Engineer: The target is a YbgC/FadM family acyl-CoA thioesterase from Pseudomonadota.

Target sequence: MNELKKEPFVWQLRVYFEDTDAGGVVYHSRYLNFFERARTEMLRAMGVSQTELREKHNLIWVVLDMNVKFRKAARLDDELLVDADLLWVKGVRQGFRQKMTRISDGATVAEAELSAVMLHADSLKPARMPDWIKAELLQNAE

Starting nanobody, numbered sequentially along the chain: QVQLQESGGGLVQAGGSLRLSCAASGSSSRFEMTGWYRQAPGKQREFVAISYRGQDFYAGSVKGRFTISRDNAKNTVYLQMNSLEPEDTAVYYCNVKVRWDSYWGQGTQVTVSA

A model of the two together, with the target as the first chain:
């Protein structure tokens, strides 16, 4: 997956029946799961799984807050493109922006801005983002 | 506002090739997403190919046969269609997205004869 290091990361997913509610649209909490999966797959594309981050680097990644804007409803079988861009790093905290786009019509379905912190997995004390991860995330940003 | 001009459609025999072009003009030349969609008579419009943030995505029915590309200097999006089949017969629409807005061309007819 070395070619992905030169391009912004984008994750493609499909809305499954389990994601929809009685109104026939994706339930709002499911969008958070879609955003999380994109962030997880971004790390994997960089060669790091959440398990490896903990086991090899003694780090876990925790979301502190998230602001989500729901623009258009997604429905069963929609295919969505979800990205993640590093906005800032301040001490042990980082900010990300994510956008979710539906393939069938190009619509922006949802957007998020969030802040996160890395912790040492053993002590749960704040940790700085490793420089190599920061460098990879900056290459992902447009 | 963005205006789109499609060209390159026409009649072709099965197994042939066509290249569609979509020239963009207007107040912005920077697009977050560009793509091609198609609609056959009596059917819903369906996705064909999208370019998003440097990555290309294709409908399963055209993967390996169609290629989306872009010439940034000419602000033009292309769809190279190879190994055409009668099932590819449709009006093909160019789409671009700028921030919150999506713009569509008027379409160009592609007809593939057996």

Analyst: All structures here are modelled, and their effects on binding are predicted rather than measured.

Engineer: What does Arg30Ser/Glu32Arg do in the binder's CDR1?

Analyst: The mutant is far less likely to bind, by the model, which cannot place it reliably. Arg30 has no steady contact to lose, but Glu32 forms a salt bridge with target Lys99. Reversing that charge plausibly turns attraction into repulsion. The starting design remains the running best.

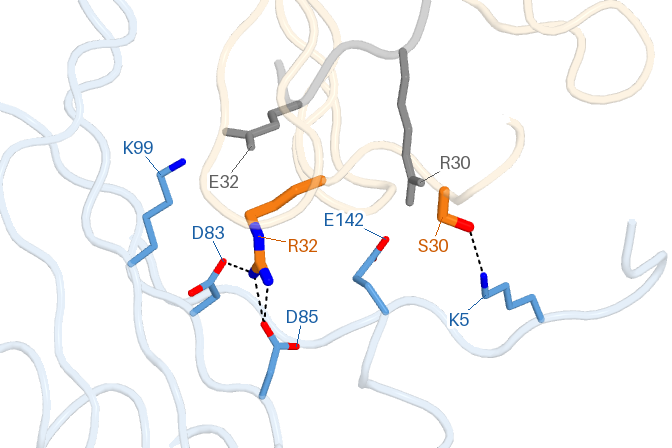
Arg30Ser/Glu32Arg near target Asp83, Asp85 and Lys99, with old side chains gray, new ones orange and target residues blue. Dashes in these pictures mark polar contacts in a single prediction; the text goes by what most predictions agree on, which may be fewer bonds.

Engineer: What about Gly54Pro/Lys97Leu, in CDR2 and CDR3?

Analyst: It is predicted to be tolerated, with no real gain, and is not kept. Pro54 rests against target Pro8, while Leu97 trades lysine's hydrogen bonds to target Gly106 and Thr108 for packing against Lys99. The binder also shifts, so that Arg53 loses its salt bridge to target Asp83. Gains and losses may cancel.

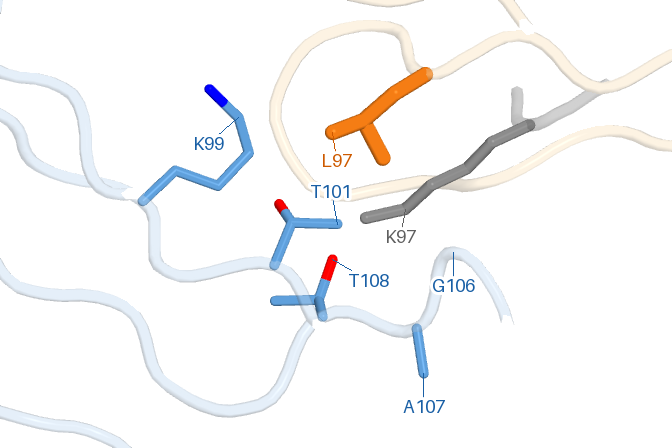
Lys97Leu beside target Lys99, Gly106 and Thr108.

Engineer: And Tyr52Arg/Phe57Ile, both in CDR2?

Analyst: That pair is predicted to destabilize the complex severely, leaving no dependable pose. In the running best, both rings lie against target Val10 and Leu81, and Tyr52 hydrogen-bonds to target Asp83. Removing them probably strips the cover from a hydrophobic patch.

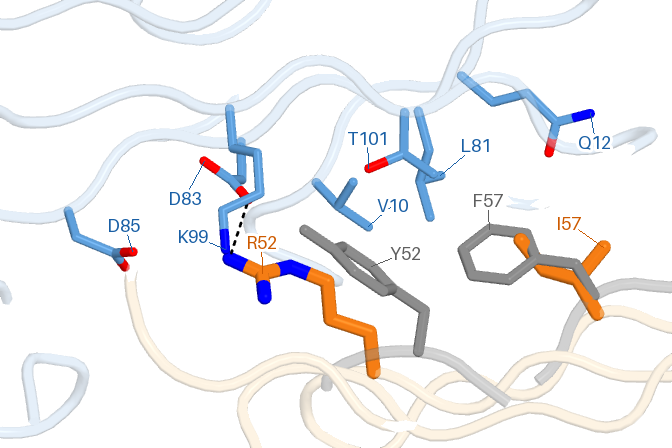
Tyr52Arg/Phe57Ile with target Val10, Gln12, Leu81 and Asp83.

Engineer: How does Arg53Tyr/Phe57Tyr fare in the same loop?

Analyst: The modelled interface improves, and this becomes the running best. Tyr53 gives up arginine's salt bridges to target Asp83, Asp85 and Glu142, and lies against Glu7, Pro8, Val10 and Asp83. Tyr57 still meets target Gln12 and Leu81. Elsewhere, binder Arg30 pairs with target Glu7, and Tyr52 hydrogen-bonds to target Thr101. Ring packing may suit this surface better than exposed salt bridges, though neither substitution is tested alone.

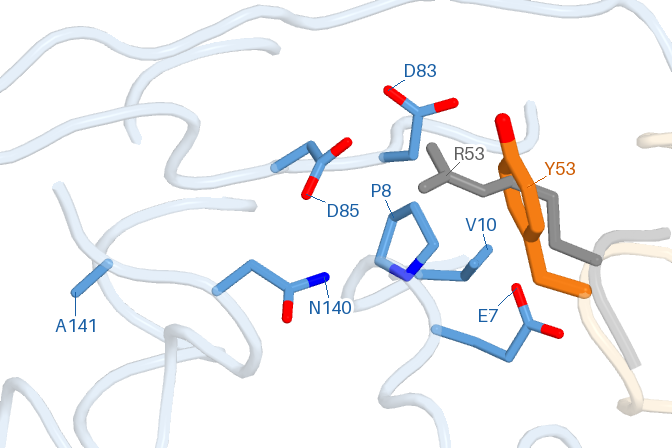
Arg53Tyr next to target Glu7, Pro8, Val10 and Asp83.

Engineer: With those tyrosines in place, what comes of Tyr52Arg/Gln55Tyr?

Analyst: It is expected to be a much weaker binder, and its position on the target is uncertain. Gln55 only grazes target Val10, whereas Tyr52 packs there and hydrogen-bonds to Asp83 and Thr101. Both Arg52 mutants lack a reliable pose, which suggests arginine cannot stand in for that ring.

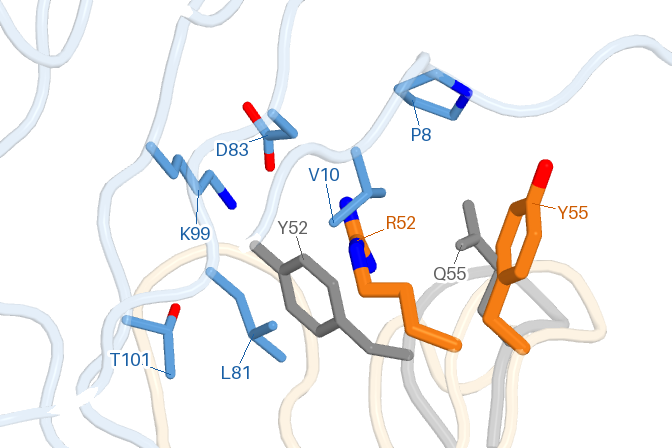
Tyr52Arg/Gln55Tyr laid onto the earlier design's pose, near target Val10, Leu81 and Asp83.

Engineer: What happens with Ser29Glu/Arg99Gly, in CDR1 and CDR3?

Analyst: Predicted binding is essentially unchanged, so the running best stands. Position 29 makes no lasting contact either way. Binder Arg99 hydrogen-bonds to target Lys99 through its backbone, and glycine only brushes that residue. Neither original side chain seems to contribute much.

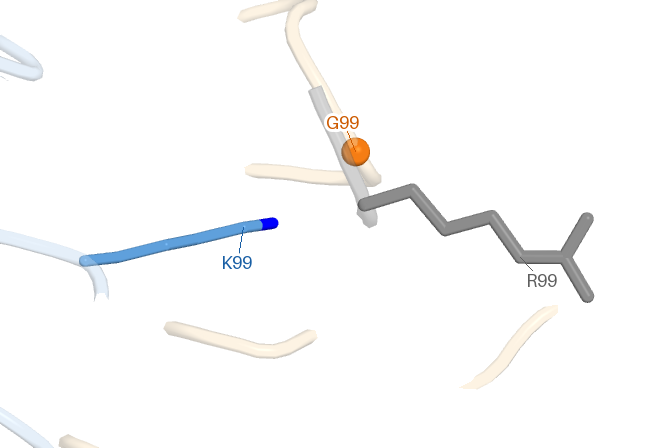
Arg99Gly in the binder, beside target Lys99.

Engineer: What does the model make of Tyr52Ile/Tyr53Arg?

Analyst: The modelled interface deteriorates sharply. Arg53 recovers its salt bridges to target Asp83 and Asp85, but Ile52 hardly reaches target Val10 and Leu81 and has no hydroxyl for hydrogen bonding. Binder Arg30 also lets go of target Glu7. Hydrophobicity alone appears insufficient at 52, although undoing Tyr53 may share the blame.

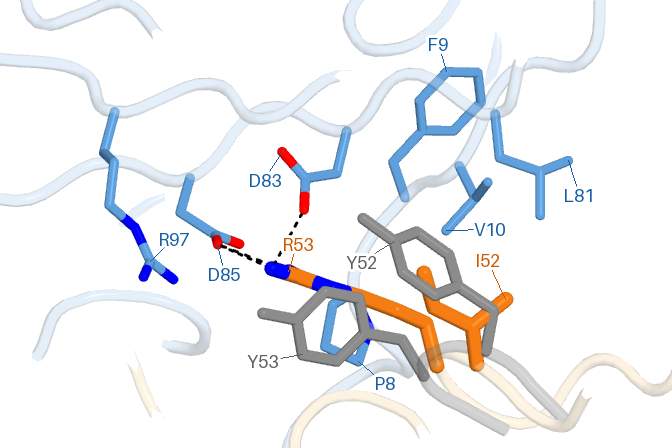
Tyr52Ile/Tyr53Arg with target Val10, Leu81, Asp83 and Asp85.

Engineer: And Tyr52Asn/Tyr53Val at the same positions?

Analyst: This mutant is less likely to bind, by the model. Asn52 retains only target Val10, and Val53 only target Glu7. The binder shifts, losing the hydrogen bond from Lys97 to target Thr108 and bringing Glu32 near the like-charged target Asp85. The shorter side chains probably cannot span the surface the rings cover.

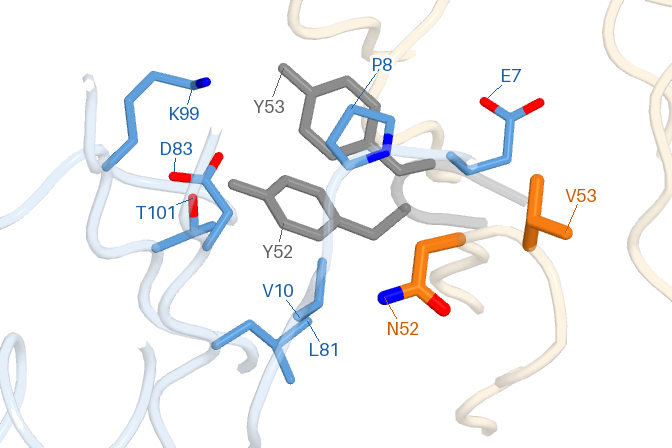
Tyr52Asn/Tyr53Val near target Glu7, Val10, Leu81 and Asp83.

Engineer: How about Gln55Ile/Lys97Leu, in CDR2 and CDR3?

Analyst: The pair is predicted to be tolerated, about level with the running best, and is not adopted. Ile55 sits more closely on target Val10, and binder Met33 regains target Gly106. Leu97 forfeits the hydrogen bonds to target Gly106 and Thr108. With both Leu97 mutants neutral, the lysine looks replaceable, though added packing could mask a cost.

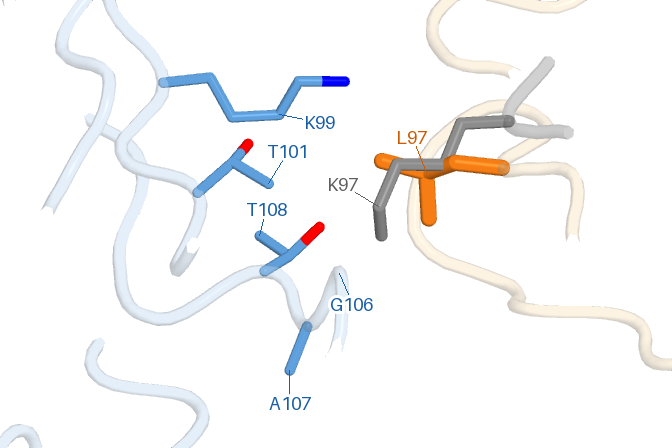
Lys97Leu among target Lys99, Thr101, Gly106 and Thr108.

Engineer: What is the effect of Tyr52Gly/Arg99Leu in those two loops?

Analyst: It is predicted to be damaging. Leu99 preserves the backbone hydrogen bond to target Lys99, but Gly52 leaves only faint contact with target Glu7 and Val10. The links from binder Arg30 to target Glu7 and from Lys97 to target Thr108 also disappear. Since position 99 accepts glycine in another mutant, the missing ring is the likelier cause.

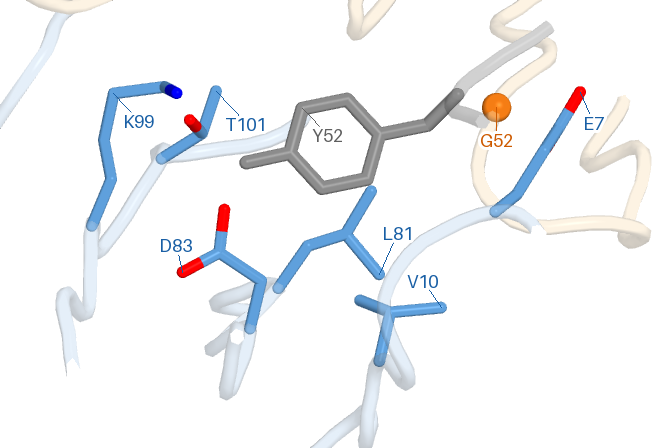
Tyr52Gly facing target Val10, Leu81, Asp83 and Thr101.

Engineer: What about Gly54Ser/Trp100Ser, again in CDR2 and CDR3?

Analyst: This one is expected to be a stronger binder and takes over as the running best. Where glycine has no steady contact, Ser54 hydrogen-bonds to target Glu7 through both backbone and side chain. Ser100 replaces tryptophan's packing on target Lys99 and Glu111 with a hydrogen bond to Lys99. Binder Tyr52 loses its bond to target Thr101 and Tyr53 loses some packing, yet small hydroxyl side chains seem to suit these charged surroundings.

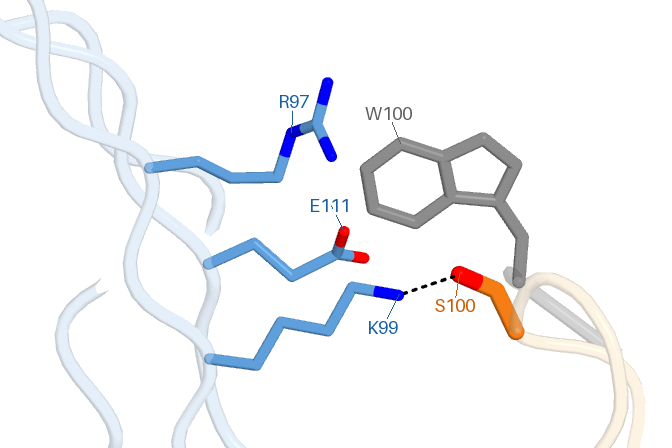
Trp100Ser beside target Arg97, Lys99 and Glu111.

Engineer: From there, what does Met33Leu/Ser100Glu do in CDR1 and CDR3?

Analyst: It is predicted to destabilize the complex. Leu33, like methionine, only skims target Thr101 and Gly106. Glu100 gains a salt bridge to target Lys99 and a hydrogen bond to Thr108, but also sits near target Glu111. That repulsion may outweigh the gains.

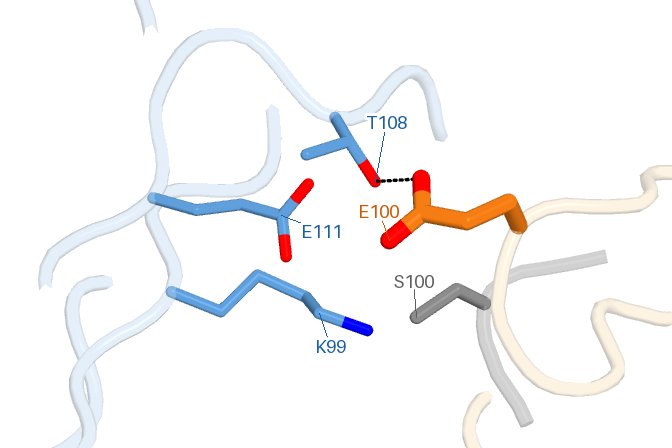
Ser100Glu with target Lys99, Thr108 and Glu111.

Engineer: And Tyr53Glu/Ser54Met in CDR2?

Analyst: By the model, binding becomes much less likely. Met54 touches target Glu7 without serine's hydrogen bonds. Glu53 lies against target Pro8 and Val10, replacing a ring with a negative charge in an already acidic region. Either change could be costly.

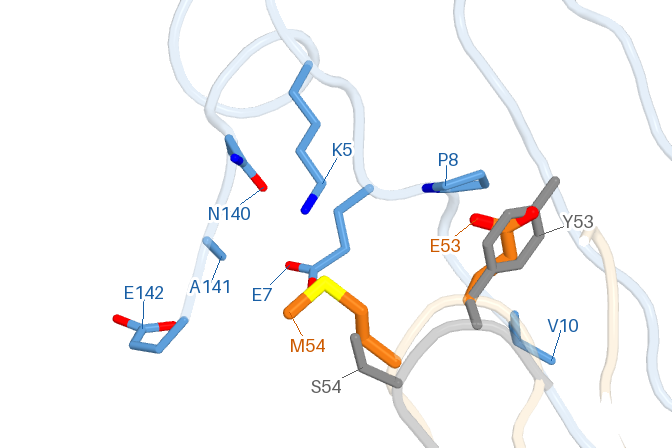
Tyr53Glu/Ser54Met near target Glu7, Pro8 and Val10.

Engineer: How does Ile50Lys/Tyr53His compare, in the same loop?

Analyst: It is predicted to be highly damaging, and the model finds no trustworthy placement. In the running best, Ile50 joins framework Phe47 against target Ile103, while Tyr53 covers target Glu7 and Pro8. A charge in the hydrophobic contact with Ile103 is a plausible cause, but histidine's share is unknown.

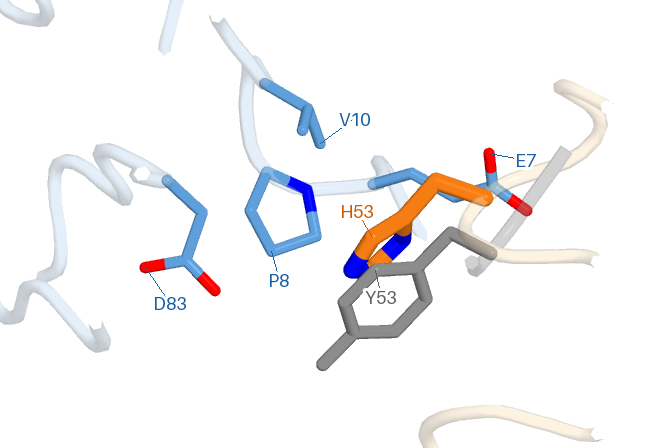
Tyr53His laid onto the earlier design's pose, near target Glu7, Pro8 and Val10.

Engineer: What follows from Glu32Ser/Ser100Arg, in CDR1 and CDR3?

Analyst: A far weaker binder is expected. Ser32 cannot maintain the salt bridge to target Lys99, and the hydrogen bond from binder position 100 to that lysine goes too. Arg100 pairs with target Glu111 but approaches the positive Arg71. Leaving target Lys99 without these partners probably matters, and the repulsion may add to it.

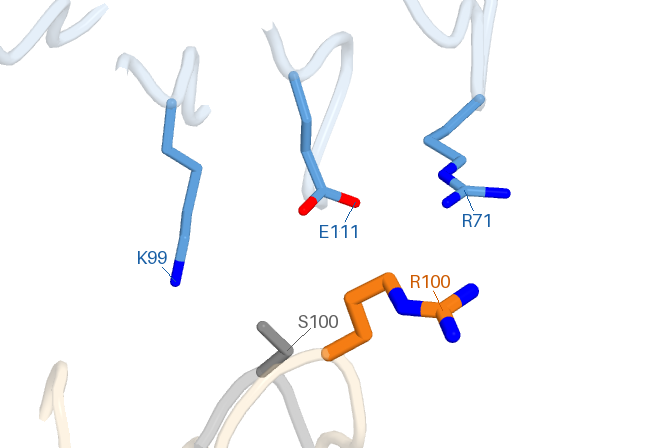
Ser100Arg with target Arg71, Lys99 and Glu111.

Engineer: What about Tyr52Phe/Ser54Asp in CDR2?

Analyst: The modelled interface deteriorates greatly. Phe52 still packs against target Val10, Leu81 and Thr101 but loses the hydrogen bond to Asp83, which binder Tyr53 picks up. Asp54 drops serine's hydrogen bonds and sets a carboxylate beside target Glu7. Either missing hydroxyl could matter, so this does not prove that Tyr52 needs its own.

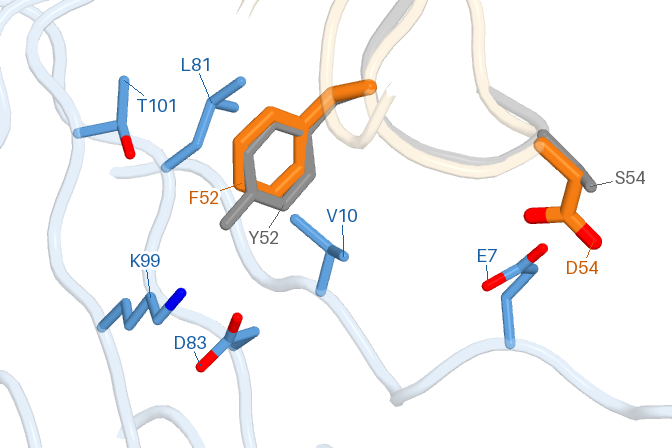
Tyr52Phe/Ser54Asp near target Glu7, Val10, Leu81 and Asp83.

Engineer: And Lys97Asn/Ser102Asn in CDR3?

Analyst: The pair is predicted to be advantageous and becomes the running best. Asn97 keeps the hydrogen bonds to target Thr108 and the Gly106 backbone, and adds one to Lys99, which binder Ser100 releases. Unlike the unengaged serine, Asn102 hydrogen-bonds to the backbone of target Asp105 and Gly106. Neutral amides seem well matched to this loop's exposed backbone, though the credit cannot be divided between them.

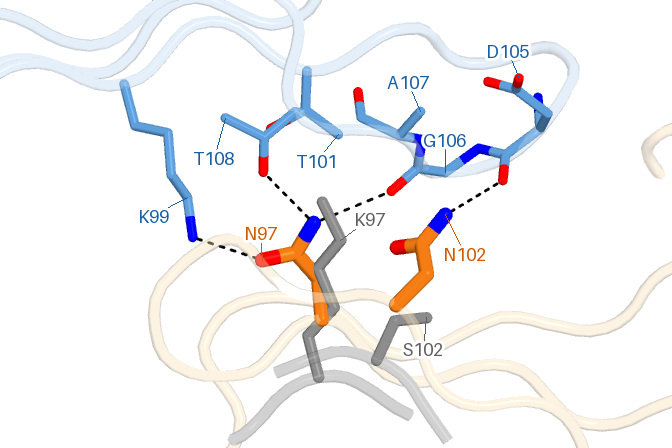
Lys97Asn/Ser102Asn beside target Lys99, Asp105, Gly106 and Thr108.

Engineer: Which design is best overall?

Analyst: The one carrying Arg53Tyr/Gly54Ser/Phe57Tyr/Lys97Asn/Trp100Ser/Ser102Asn. It is expected to be a much stronger binder than the starting nanobody, and the model is confident of its interface.

Final sequence: QVQLQESGGGLVQAGGSLRLSCAASGSSSRFEMTGWYRQAPGKQREFVAISYYSQDYYAGSVKGRFTISRDNAKNTVYLQMNSLEPEDTAVYYCNVNVRSDNYWGQGTQVTVSA

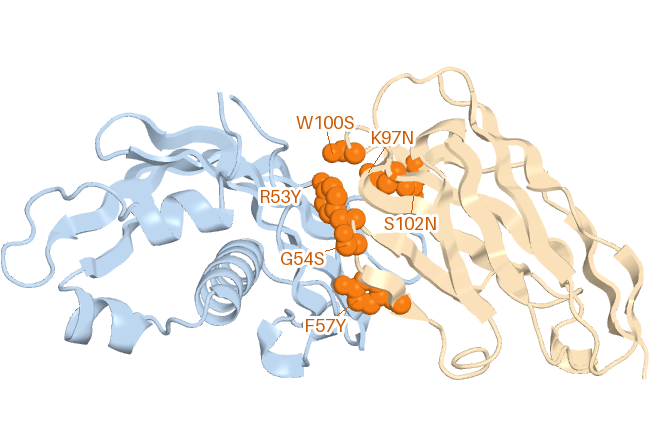
The whole final complex, with the target pale blue, the binder pale orange and side chains that differ from the start as orange spheres.

Engineer: What does this target want from a binder?

Analyst: The predictions favor aromatic cover along the strands bearing target Val10, Gln12, Leu81 and Asp83. Binder Tyr52 looks central, combining packing with a hydrogen bond to Asp83; every mutant replacing it fares worse, although each carries another substitution. Tyr57 extends that cover, and Tyr53 reaches target Glu7 and Pro8, with Ser54 hydrogen-bonding to Glu7.

On the target loop from Ile103 to Thr108, they favor hydrophobic Phe47 and Ile50 against Ile103, and neutral hydrogen bonders such as Tyr37, Asn97 and Asn102 along the backbone. Target Lys99 appears to want an acidic partner at binder position 32. Binder position 100 does best as a small, neutral serine, which in the final model bonds to target Thr108 and Glu111.

The predictions argue against losing Tyr52 or Glu32, placing lysine at 50, adding acids at 53 or 54, or putting either charge at 100. A new salt bridge is no guarantee of better predicted binding here, especially when a like charge lies next to it.